# Side-chain changes in a nanobody against a TRASH domain protein

The starting design is a 122-residue nanobody modelled against a TRASH domain-containing protein from Bacteroidota.

Target sequence: MRTNLAIASLMALSFAACDSSKPKETTPAPAATAIMPVDSTKSYDIALVNNKKDPACGMPVTAGIADTAHYKDKVLGFCGTECKNEFKKNPDALIAAAELK

Starting design: DVQLVESGGGLVQPGGSLRLSCAASGFTDSIKVMGWFRQAPGKEREFIGAILVDTGTTFYAVSVKGRFTISRDNSKNTLYLQMNSLRPEDTAVYYCAAYVRSSSTGEDELYWGQGTLVTVSS

The two are predicted to dock like this:
């Protein structure tokens, strides 16, 4: 596949470091906050996921993968957490839209 | 080929509103999904939202849900992003994206606009 990288080379497609603000030092003040979600705002490598398309919004994973989830023995990439949450409402109905590879 | 041109960016005060446009041209009948992304200086590109062309269904990132609205004018092949209740953290270059399913190759094609800058500052 040939990609036109002239614009994409200026876009940071691959970076979503695990920006964990661990609540470790907290304490209790956010204290009542049990376990913070582990760093879900990073960009994942397309090779790590088994789908071609975000099954909720339909955007291809080449647009960027900000979140993942397991479906049976597959790993699915999503362009955002809202898309993952929408998928989880009815995964068996939406899985065909993911176009597994 | 599909070409995307964003417009409508500018400087706006916190709490203000701004509407971005993305005009699509070329083989626009093959567009399946359109969406908005943004990239703030020193940060990675962030998904804002998308619209499914066939159904009109929209999806939004949590950070903008309830404040931003995506719509599309099919007669003009134009995607809109209405941004309300703007905050300084919304400052970024905003990019339009279009997903096209190529019938001749069966491969997915993703097109990007050049971006339009939005600055939210007092």
């Amino acid at each position: 596949m040939r990609t036109n990288l002239a614009i994409a080379s200026l876009m940071a497609l691959s970076f979503a470091a695990c920006d964990s603000s661990k609540p470790k030092e907290t304490t209790p003040a956010p204290a009542a906050t049990a376990i913070m979600p582990v760093d879900s705002t990073k960009s994942y490598d397309i090779a790590l996921v088994n789908n071609k398309k975000d099954p909720a919004c339909g955007m291809p994973v080449t647009a960027g993968i900000a979140d993942t989830a397991h479906y049976k023995d597959k790993v699915l990439g999503f362009c955002g957490t809202e898309c993952k949450n929408e998928f989880k409402k009815n995964p068996d109905a939406l899985i065909a839209a993911a176009e597994l590879k | 080929d599909v070409q995307l041109v964003e417009s409508g960016g500018g400087l706006v005060q916190p709490g203000g509103s701004l509407r971005l446009s993305c005009a699509a041209s070329g083989f626009t009948d093959s567009i399946k999904v359109m969406g908005w992304f943004r990239q703030a200086p020193g940060k990675e590109r962030e998904f804002i939202g998308a619209i499914l062309v066939d159904t009109g269904t929209t999806f939004y990132a949590v950070s903008v849900k309830g404040r931003f609205t995506i719509s599309r004018d099919n007669s003009k092949n134009t995607l809109y992003l209405q941004m309300n209740s703007l905050r300084p953290e919304d400052t970024a270059v905003y990019y339009c994206a279009a997903y096209v399913r190529s019938s001749s190759t069966g491969e997915d094609e993703l097109y990007w606009g050049q971006g339009t800058l939005v600055t939210v500052s007092s």

Numbering is sequential along each chain, with no antibody scheme. The binder uses both its CDR loops and its framework. Its Val33, Phe37, Leu52, Tyr99 and Leu110 cover the target stretch from Lys53 to Ala63, while its Phe47 and Phe59 sit around target Cys83. Binder Lys65 and Arg101 form salt bridges with target Glu82 and Glu99, respectively.

Every structure, gain, loss and tie here is computed rather than measured. Each candidate is built from the best design so far, the reference, and compared with it.

## Leucine 52 to arginine, arginine 101 to lysine

With leucine 52 to arginine and arginine 101 to lysine, the predicted interaction gains a great deal of strength over the starting design. In CDR2, Leu52 packs against target Cys57, whereas arginine only grazes it and Ala56. In CDR3, Lys101 gives up the salt bridge to target Glu99 but escapes the like charge of target Lys53. Less repulsion may help, though the pose shifts and neither mutation is isolated. Both carry forward.

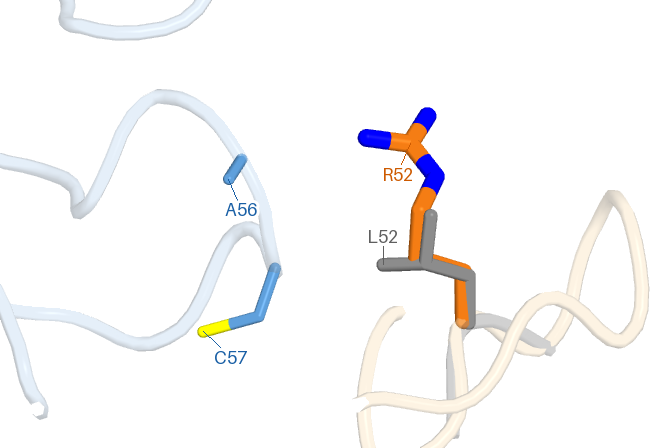
Leucine 52 to arginine near target Ala56 and Cys57, with the old side chain gray and overlaid on the new pose, the new one orange and the target blue. Only one of the repeated predictions is pictured each time, with dashes for its possible hydrogen bonds; the text goes by what most predictions agree on, which may be fewer bonds.

## Phenylalanine 59 to isoleucine, leucine 110 to threonine

With phenylalanine 59 to isoleucine and leucine 110 to threonine, the modelled interaction suffers badly. Phe59 in CDR2 spans target Ala56, Cys57, Cys83 and Glu86; isoleucine trades Ala56 for Glu82. In CDR3, threonine only brushes target Ala63, where leucine packs. Both side chains shrink, so lost nonpolar coverage is a plausible cause.

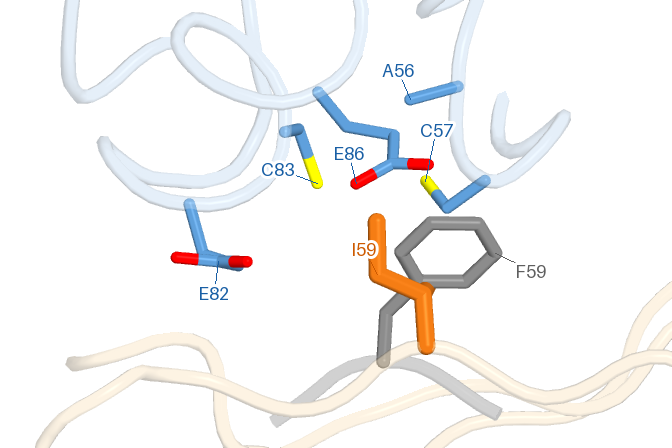
Phenylalanine 59 to isoleucine beside target Ala56, Cys57, Cys83 and Glu86.

## Tyrosine 99 to phenylalanine

Carrying tyrosine 99 to phenylalanine, the binder is about unchanged in predicted binding. This CDR3 ring still rests on target Lys53 and Pro60 but loses its hydrogen bond to Lys53. That bond seems dispensable, or is offset by a new salt bridge from binder Lys101 to target Glu99. The reference keeps tyrosine.

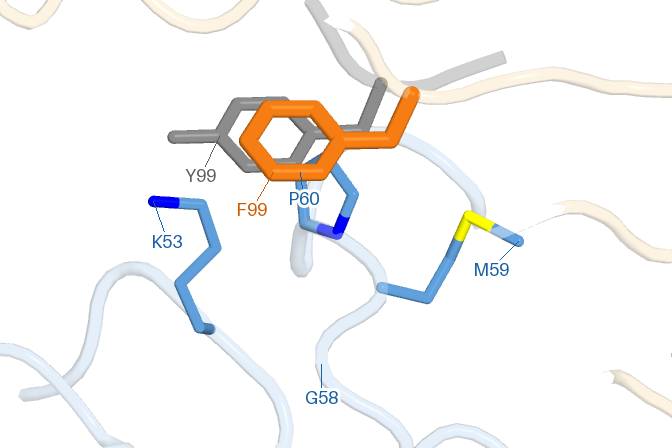
Tyrosine 99 to phenylalanine beside target Lys53 and Pro60.

## Glycine 35 to tyrosine, tyrosine 99 to tryptophan

Applied to the reference, glycine 35 to tyrosine with tyrosine 99 to tryptophan strongly disfavors predicted binding. The candidate has no reliable pose, so its contacts can't be read. Gly35 in CDR1 lies just against target Met59, and I suspect there is little room for a ring.

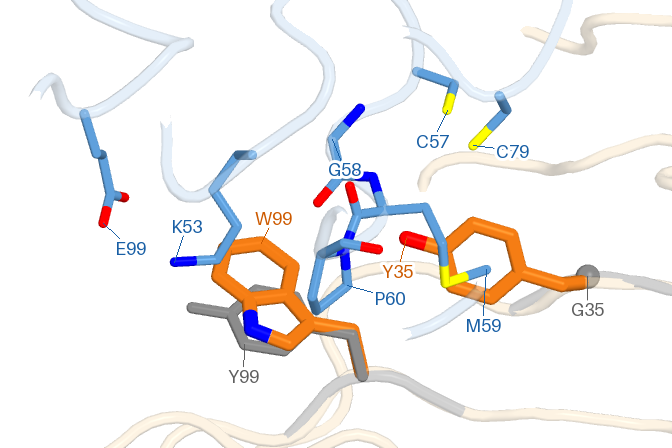
Glycine 35 to tyrosine and tyrosine 99 to tryptophan, laid onto the earlier pose near target Lys53, Met59 and Pro60.

## Alanine 50 to valine, tyrosine 99 to tryptophan

With alanine 50 to valine and tyrosine 99 to tryptophan, the computed bond with the target is weaker than in the reference. Valine keeps alanine's contact from CDR2 to target Cys57. Tryptophan stays on target Lys53 and Pro60 without the hydrogen bond, and binder Phe47 slides from target Cys83 to Gly80. The added bulk may be displacing the binder.

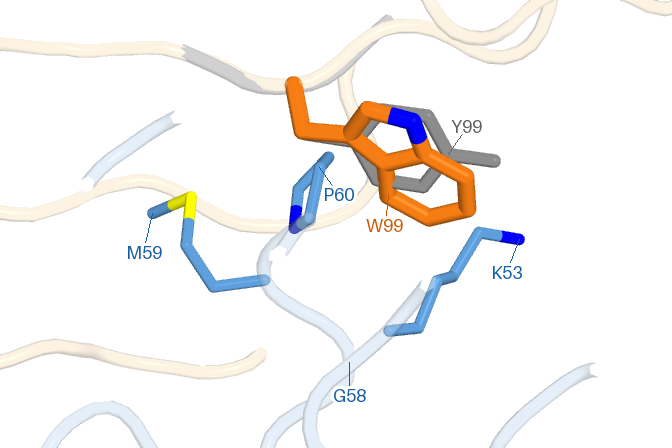
Tyrosine 99 to tryptophan near target Lys53 and Pro60, with the old binder overlaid on the new pose.

## Phenylalanine 59 to leucine, leucine 110 to phenylalanine

I'd call phenylalanine 59 to leucine with leucine 110 to phenylalanine a big loser for predicted binding. Leu59 keeps the same partners, and Phe110 adds target Met59 and Pro60. However, binder Phe37 loses target Met59 and Ala63, and binder Trp112 also leaves Ala63. The new ring may be prying the framework away.

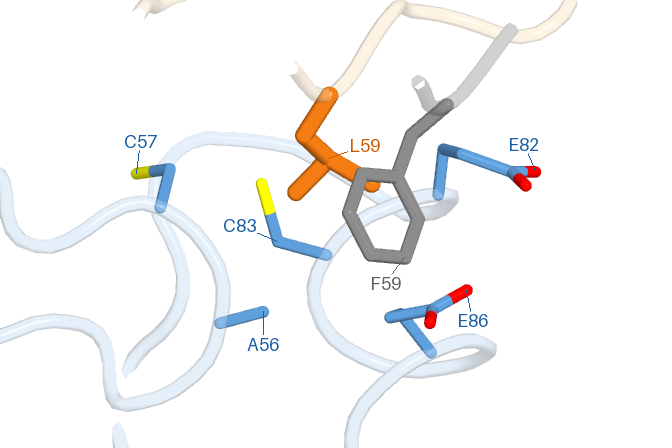
Phenylalanine 59 to leucine beside target Ala56, Cys57, Cys83 and Glu86.

## Tyrosine 99 to tryptophan

With tyrosine 99 to tryptophan alone, the modelled interaction loses much of its strength against the reference. Packing against target Lys53 and Pro60 persists, but the hydrogen bond goes and binder Phe37 leaves target Ala63. Since phenylalanine drops that bond harmlessly, tryptophan's size is the likelier problem.

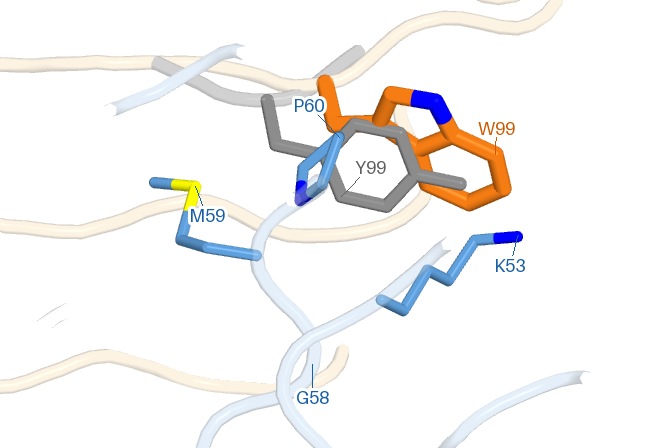
Tyrosine 99 to tryptophan beside target Lys53, Gly58 and Pro60.

## Methionine 34 to valine, leucine 110 to threonine

With methionine 34 to valine and leucine 110 to threonine, the predicted interaction suffers heavily. Position 34 in CDR1 loses a faint contact with target Met59, while Thr110 leaves target Ala63 and merely skims Pro60. A short polar residue probably suits this patch poorly, though valine could also disturb the binder's core.

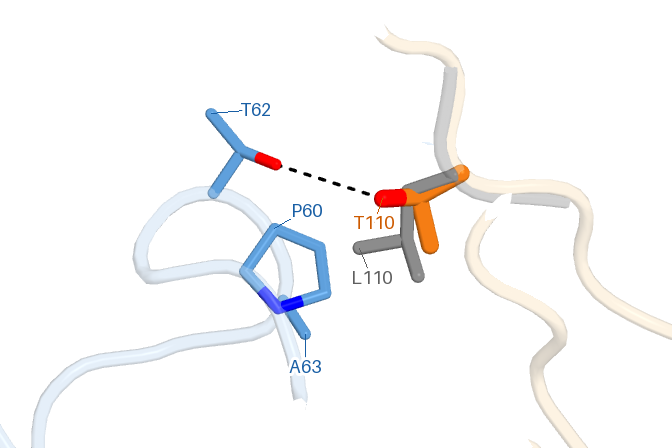
Leucine 110 to threonine near target Pro60, Thr62 and Ala63, with the old binder overlaid on the new pose.

## Tyrosine 99 to glutamate, leucine 110 to isoleucine

Carrying tyrosine 99 to glutamate and leucine 110 to isoleucine, the binder is impaired in computed binding. The glutamate forms a salt bridge with target Lys53, and isoleucine touches target Met59 as well as Ala63. But the ring's packing against Lys53 is gone, and binder Lys32 now sits near that like charge, which may outweigh the gains.

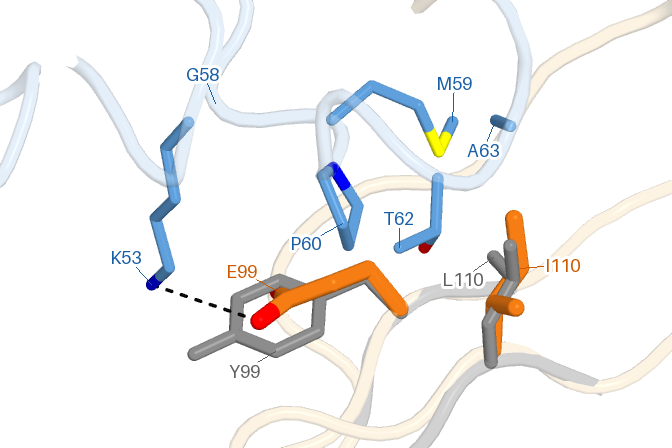
Tyrosine 99 to glutamate and leucine 110 to isoleucine near target Lys53 and Ala63, with the old binder overlaid on the new pose.

## Glycine 35 to tyrosine, phenylalanine 59 to tryptophan

Together, glycine 35 to tyrosine and phenylalanine 59 to tryptophan sharply disfavor modelled binding. No dependable pose emerges. Both candidates with Tyr35 behave this way, which suggests crowding near target Met59, although neither tests it alone.

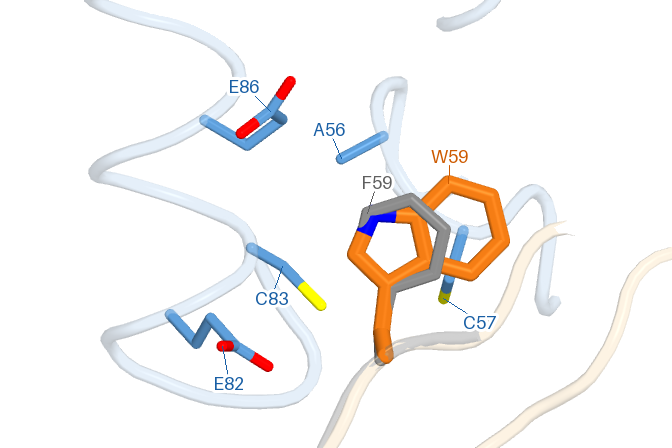
Phenylalanine 59 to tryptophan, laid onto the earlier pose near target Cys57, Cys83 and Glu86.

## Arginine 52 to methionine, tyrosine 99 to histidine

With arginine 52 to methionine and tyrosine 99 to histidine, the predicted bond is far weaker than in the reference. Methionine grazes target Ala56 and Cys57 as arginine does. Histidine keeps the ring packing and hydrogen-bonds to the target's Gly58 backbone instead of Lys53, while binder Phe37 loses target Met59. These modest changes don't explain so large a drop.

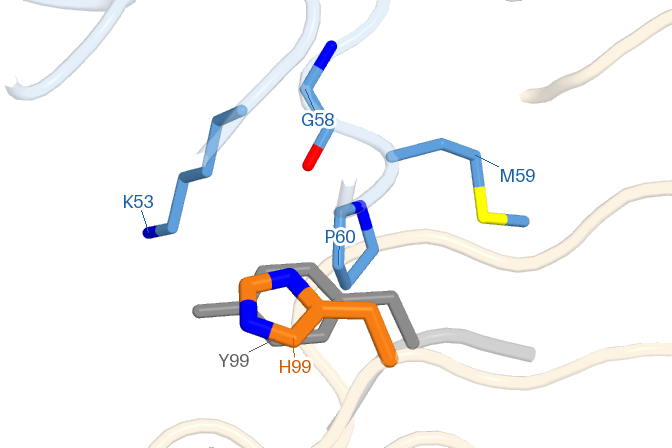
Tyrosine 99 to histidine beside target Lys53, Gly58 and Pro60.

## Tyrosine 99 to phenylalanine, leucine 110 to lysine

I'd call tyrosine 99 to phenylalanine with leucine 110 to lysine a heavy loser for computed binding. Lysine hydrogen-bonds to target Thr62, but target Ala63 loses the packing of binder Leu110 and Trp112 and its backbone hydrogen bond from binder Arg45. Phe99 alone is neutral, so the charged lysine is the likely culprit.

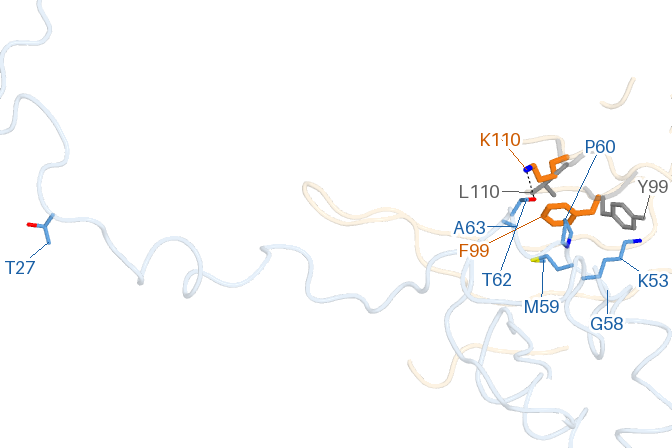
Tyrosine 99 to phenylalanine and leucine 110 to lysine near target Pro60, Thr62 and Ala63.

## Threonine 57 to arginine

With threonine 57 to arginine, the predicted interaction gains strength over the reference. Threonine at this CDR2 position has no lasting target contact. The longer, positive arginine reaches Glu86 on a target helix, packing against it and forming a salt bridge that probably explains the gain. Arg57 carries forward.

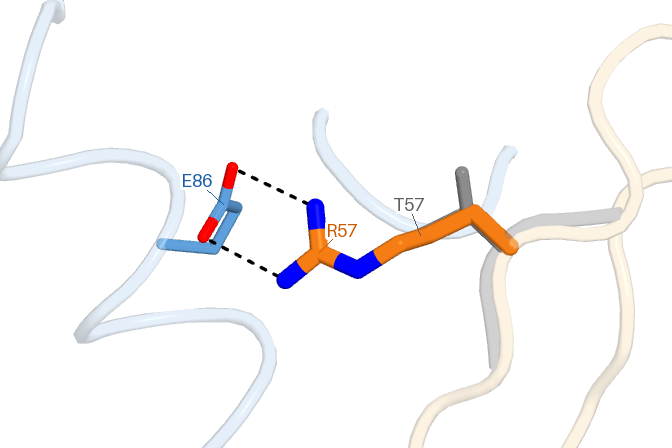
Threonine 57 to arginine near target Glu86, with the old binder overlaid on the new pose.

## Arginine 52 to glycine

With arginine 52 to glycine, the modelled interaction suffers severely. In the current reference, Arg52 hydrogen-bonds to the backbone of target Ala56 and lies against target Cys57. Glycine does neither, and may also loosen CDR2.

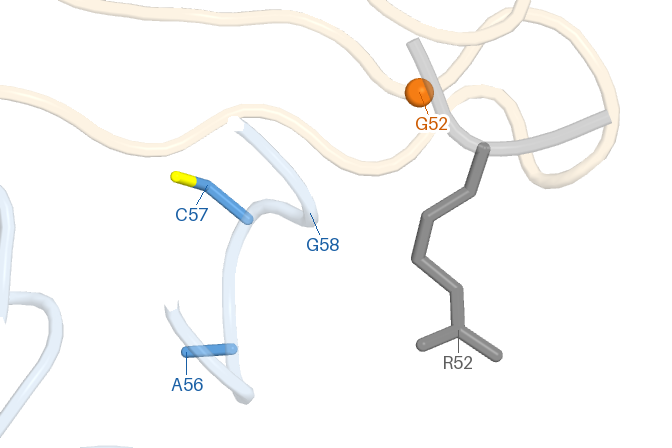
Arginine 52 to glycine beside target Ala56, Cys57 and Gly58.

## Valine 33 to phenylalanine

Carrying valine 33 to phenylalanine, the binder is greatly impaired in predicted binding. Val33 in CDR1 nestles against target Cys57, Gly58 and Met59, whereas the candidate can't be placed reliably. The ring is probably too large for so close a fit.

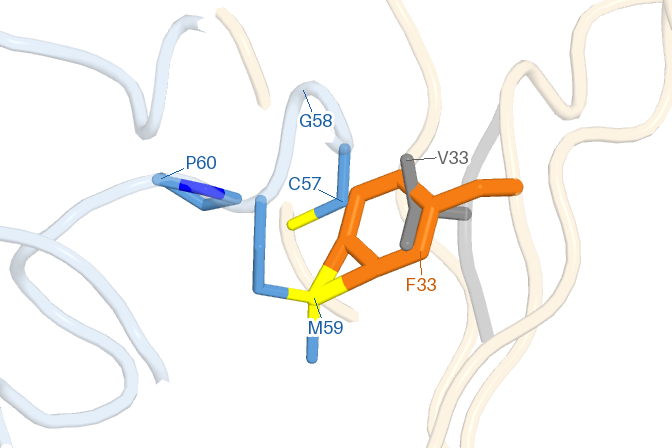
Valine 33 to phenylalanine near target Cys57, Gly58 and Met59.

## Alanine 50 to isoleucine, tyrosine 99 to glutamate

Applied to the reference, alanine 50 to isoleucine with tyrosine 99 to glutamate strongly disfavors computed binding. Isoleucine adds contact with target Met59, but binder Val33 loses target Cys57. Glutamate again swaps packing against target Lys53 for a salt bridge, with binder Lys32 close by. Either mutation could be responsible.

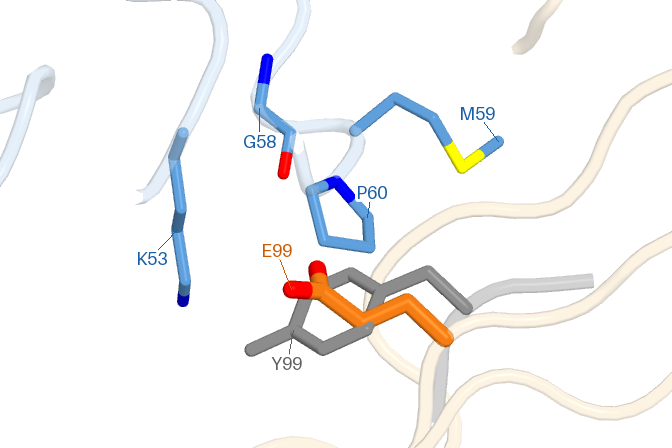
Tyrosine 99 to glutamate beside target Lys53 and Pro60.

## Aspartate 108 to serine

With aspartate 108 to serine, the predicted bond is about as strong as in the reference. Asp108 in CDR3 pairs with target Lys53 but also sits near the negative target Glu99. Serine drops both attraction and repulsion, which may cancel. The reference keeps aspartate.

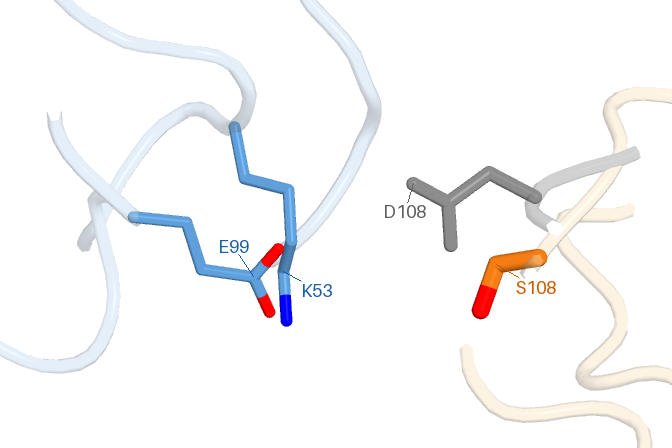
Aspartate 108 to serine near target Lys53 and Glu99.

## Arginine 57 to valine

I'd call arginine 57 to valine a loser for modelled binding. Like threonine, valine is short and uncharged, and it makes neither the packing nor the salt bridge with target Glu86. That supports the idea that reach and charge matter here.

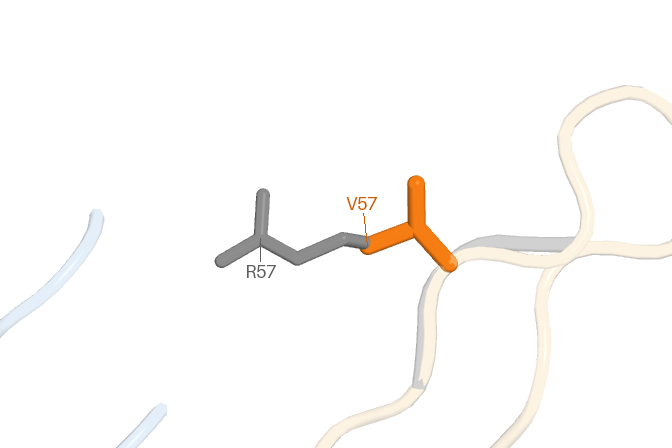
Arginine 57 to valine, with the old binder overlaid on the new pose and no target residue close enough to draw.

## Tyrosine 99 to arginine, valine 100 to alanine

With tyrosine 99 to arginine and valine 100 to alanine, the predicted interaction gains strength over the reference. Arginine keeps the packing against target Lys53 and Pro60, despite the lysine's like charge, and hydrogen-bonds to the target's Gly58 backbone. As the pose shifts, binder Leu110 adds target Pro60 and Thr62, and binder Phe47 regains target Cys83.

The histidine candidate also bonds to Gly58 yet fares badly, so the wider repacking may matter more. Position 100 has no lasting target contact either way, but could reshape CDR3, so I can't divide the credit. Both mutations carry forward.

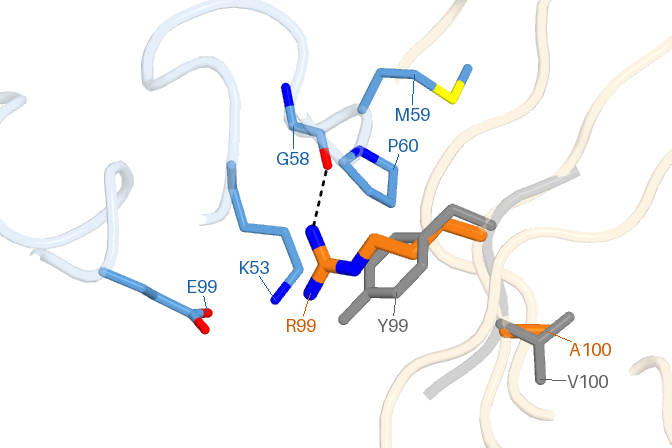
Tyrosine 99 to arginine and valine 100 to alanine near target Lys53, Gly58 and Pro60.

## The resulting design and what the target wants

This last candidate is the best overall, with predicted binding far better than the start. It carries Arg52, Arg57, Arg99, Ala100 and Lys101.

Final design: DVQLVESGGGLVQPGGSLRLSCAASGFTDSIKVMGWFRQAPGKEREFIGAIRVDTGRTFYAVSVKGRFTISRDNSKNTLYLQMNSLRPEDTAVYYCAARAKSSSTGEDELYWGQGTLVTVSS

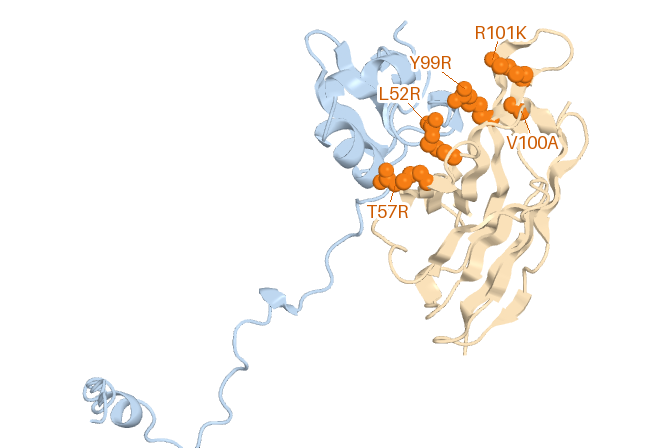
The whole final complex, with the target pale blue, the binder pale orange and side chains that differ from the start as orange spheres.

The predictions favor a closely fitted nonpolar center: binder Val33 and Ala50 against the target loop around Cys57, Phe47 and Phe59 over target Cys83, and Phe37, Leu110 and Trp112 around target Ala63.

Around that center they favor long, positive side chains, with binder Arg52 against target Cys57 and Arg57 reaching target Glu86. Binder Lys65 pairs with target Glu82, though no candidate varies it. Binder position 99 accepts tyrosine or phenylalanine, and does best as arginine alongside Ala100.

They disfavor phenylalanine at binder position 33, tryptophan at 99, glycine at 52 and short residues at 57. Evidence from paired mutations also argues against enlarging 35 or 50, replacing Phe59 or Leu110, or putting glutamate at 99. A new salt bridge or hydrogen bond is no guarantee of better predicted binding, so check what packing it costs.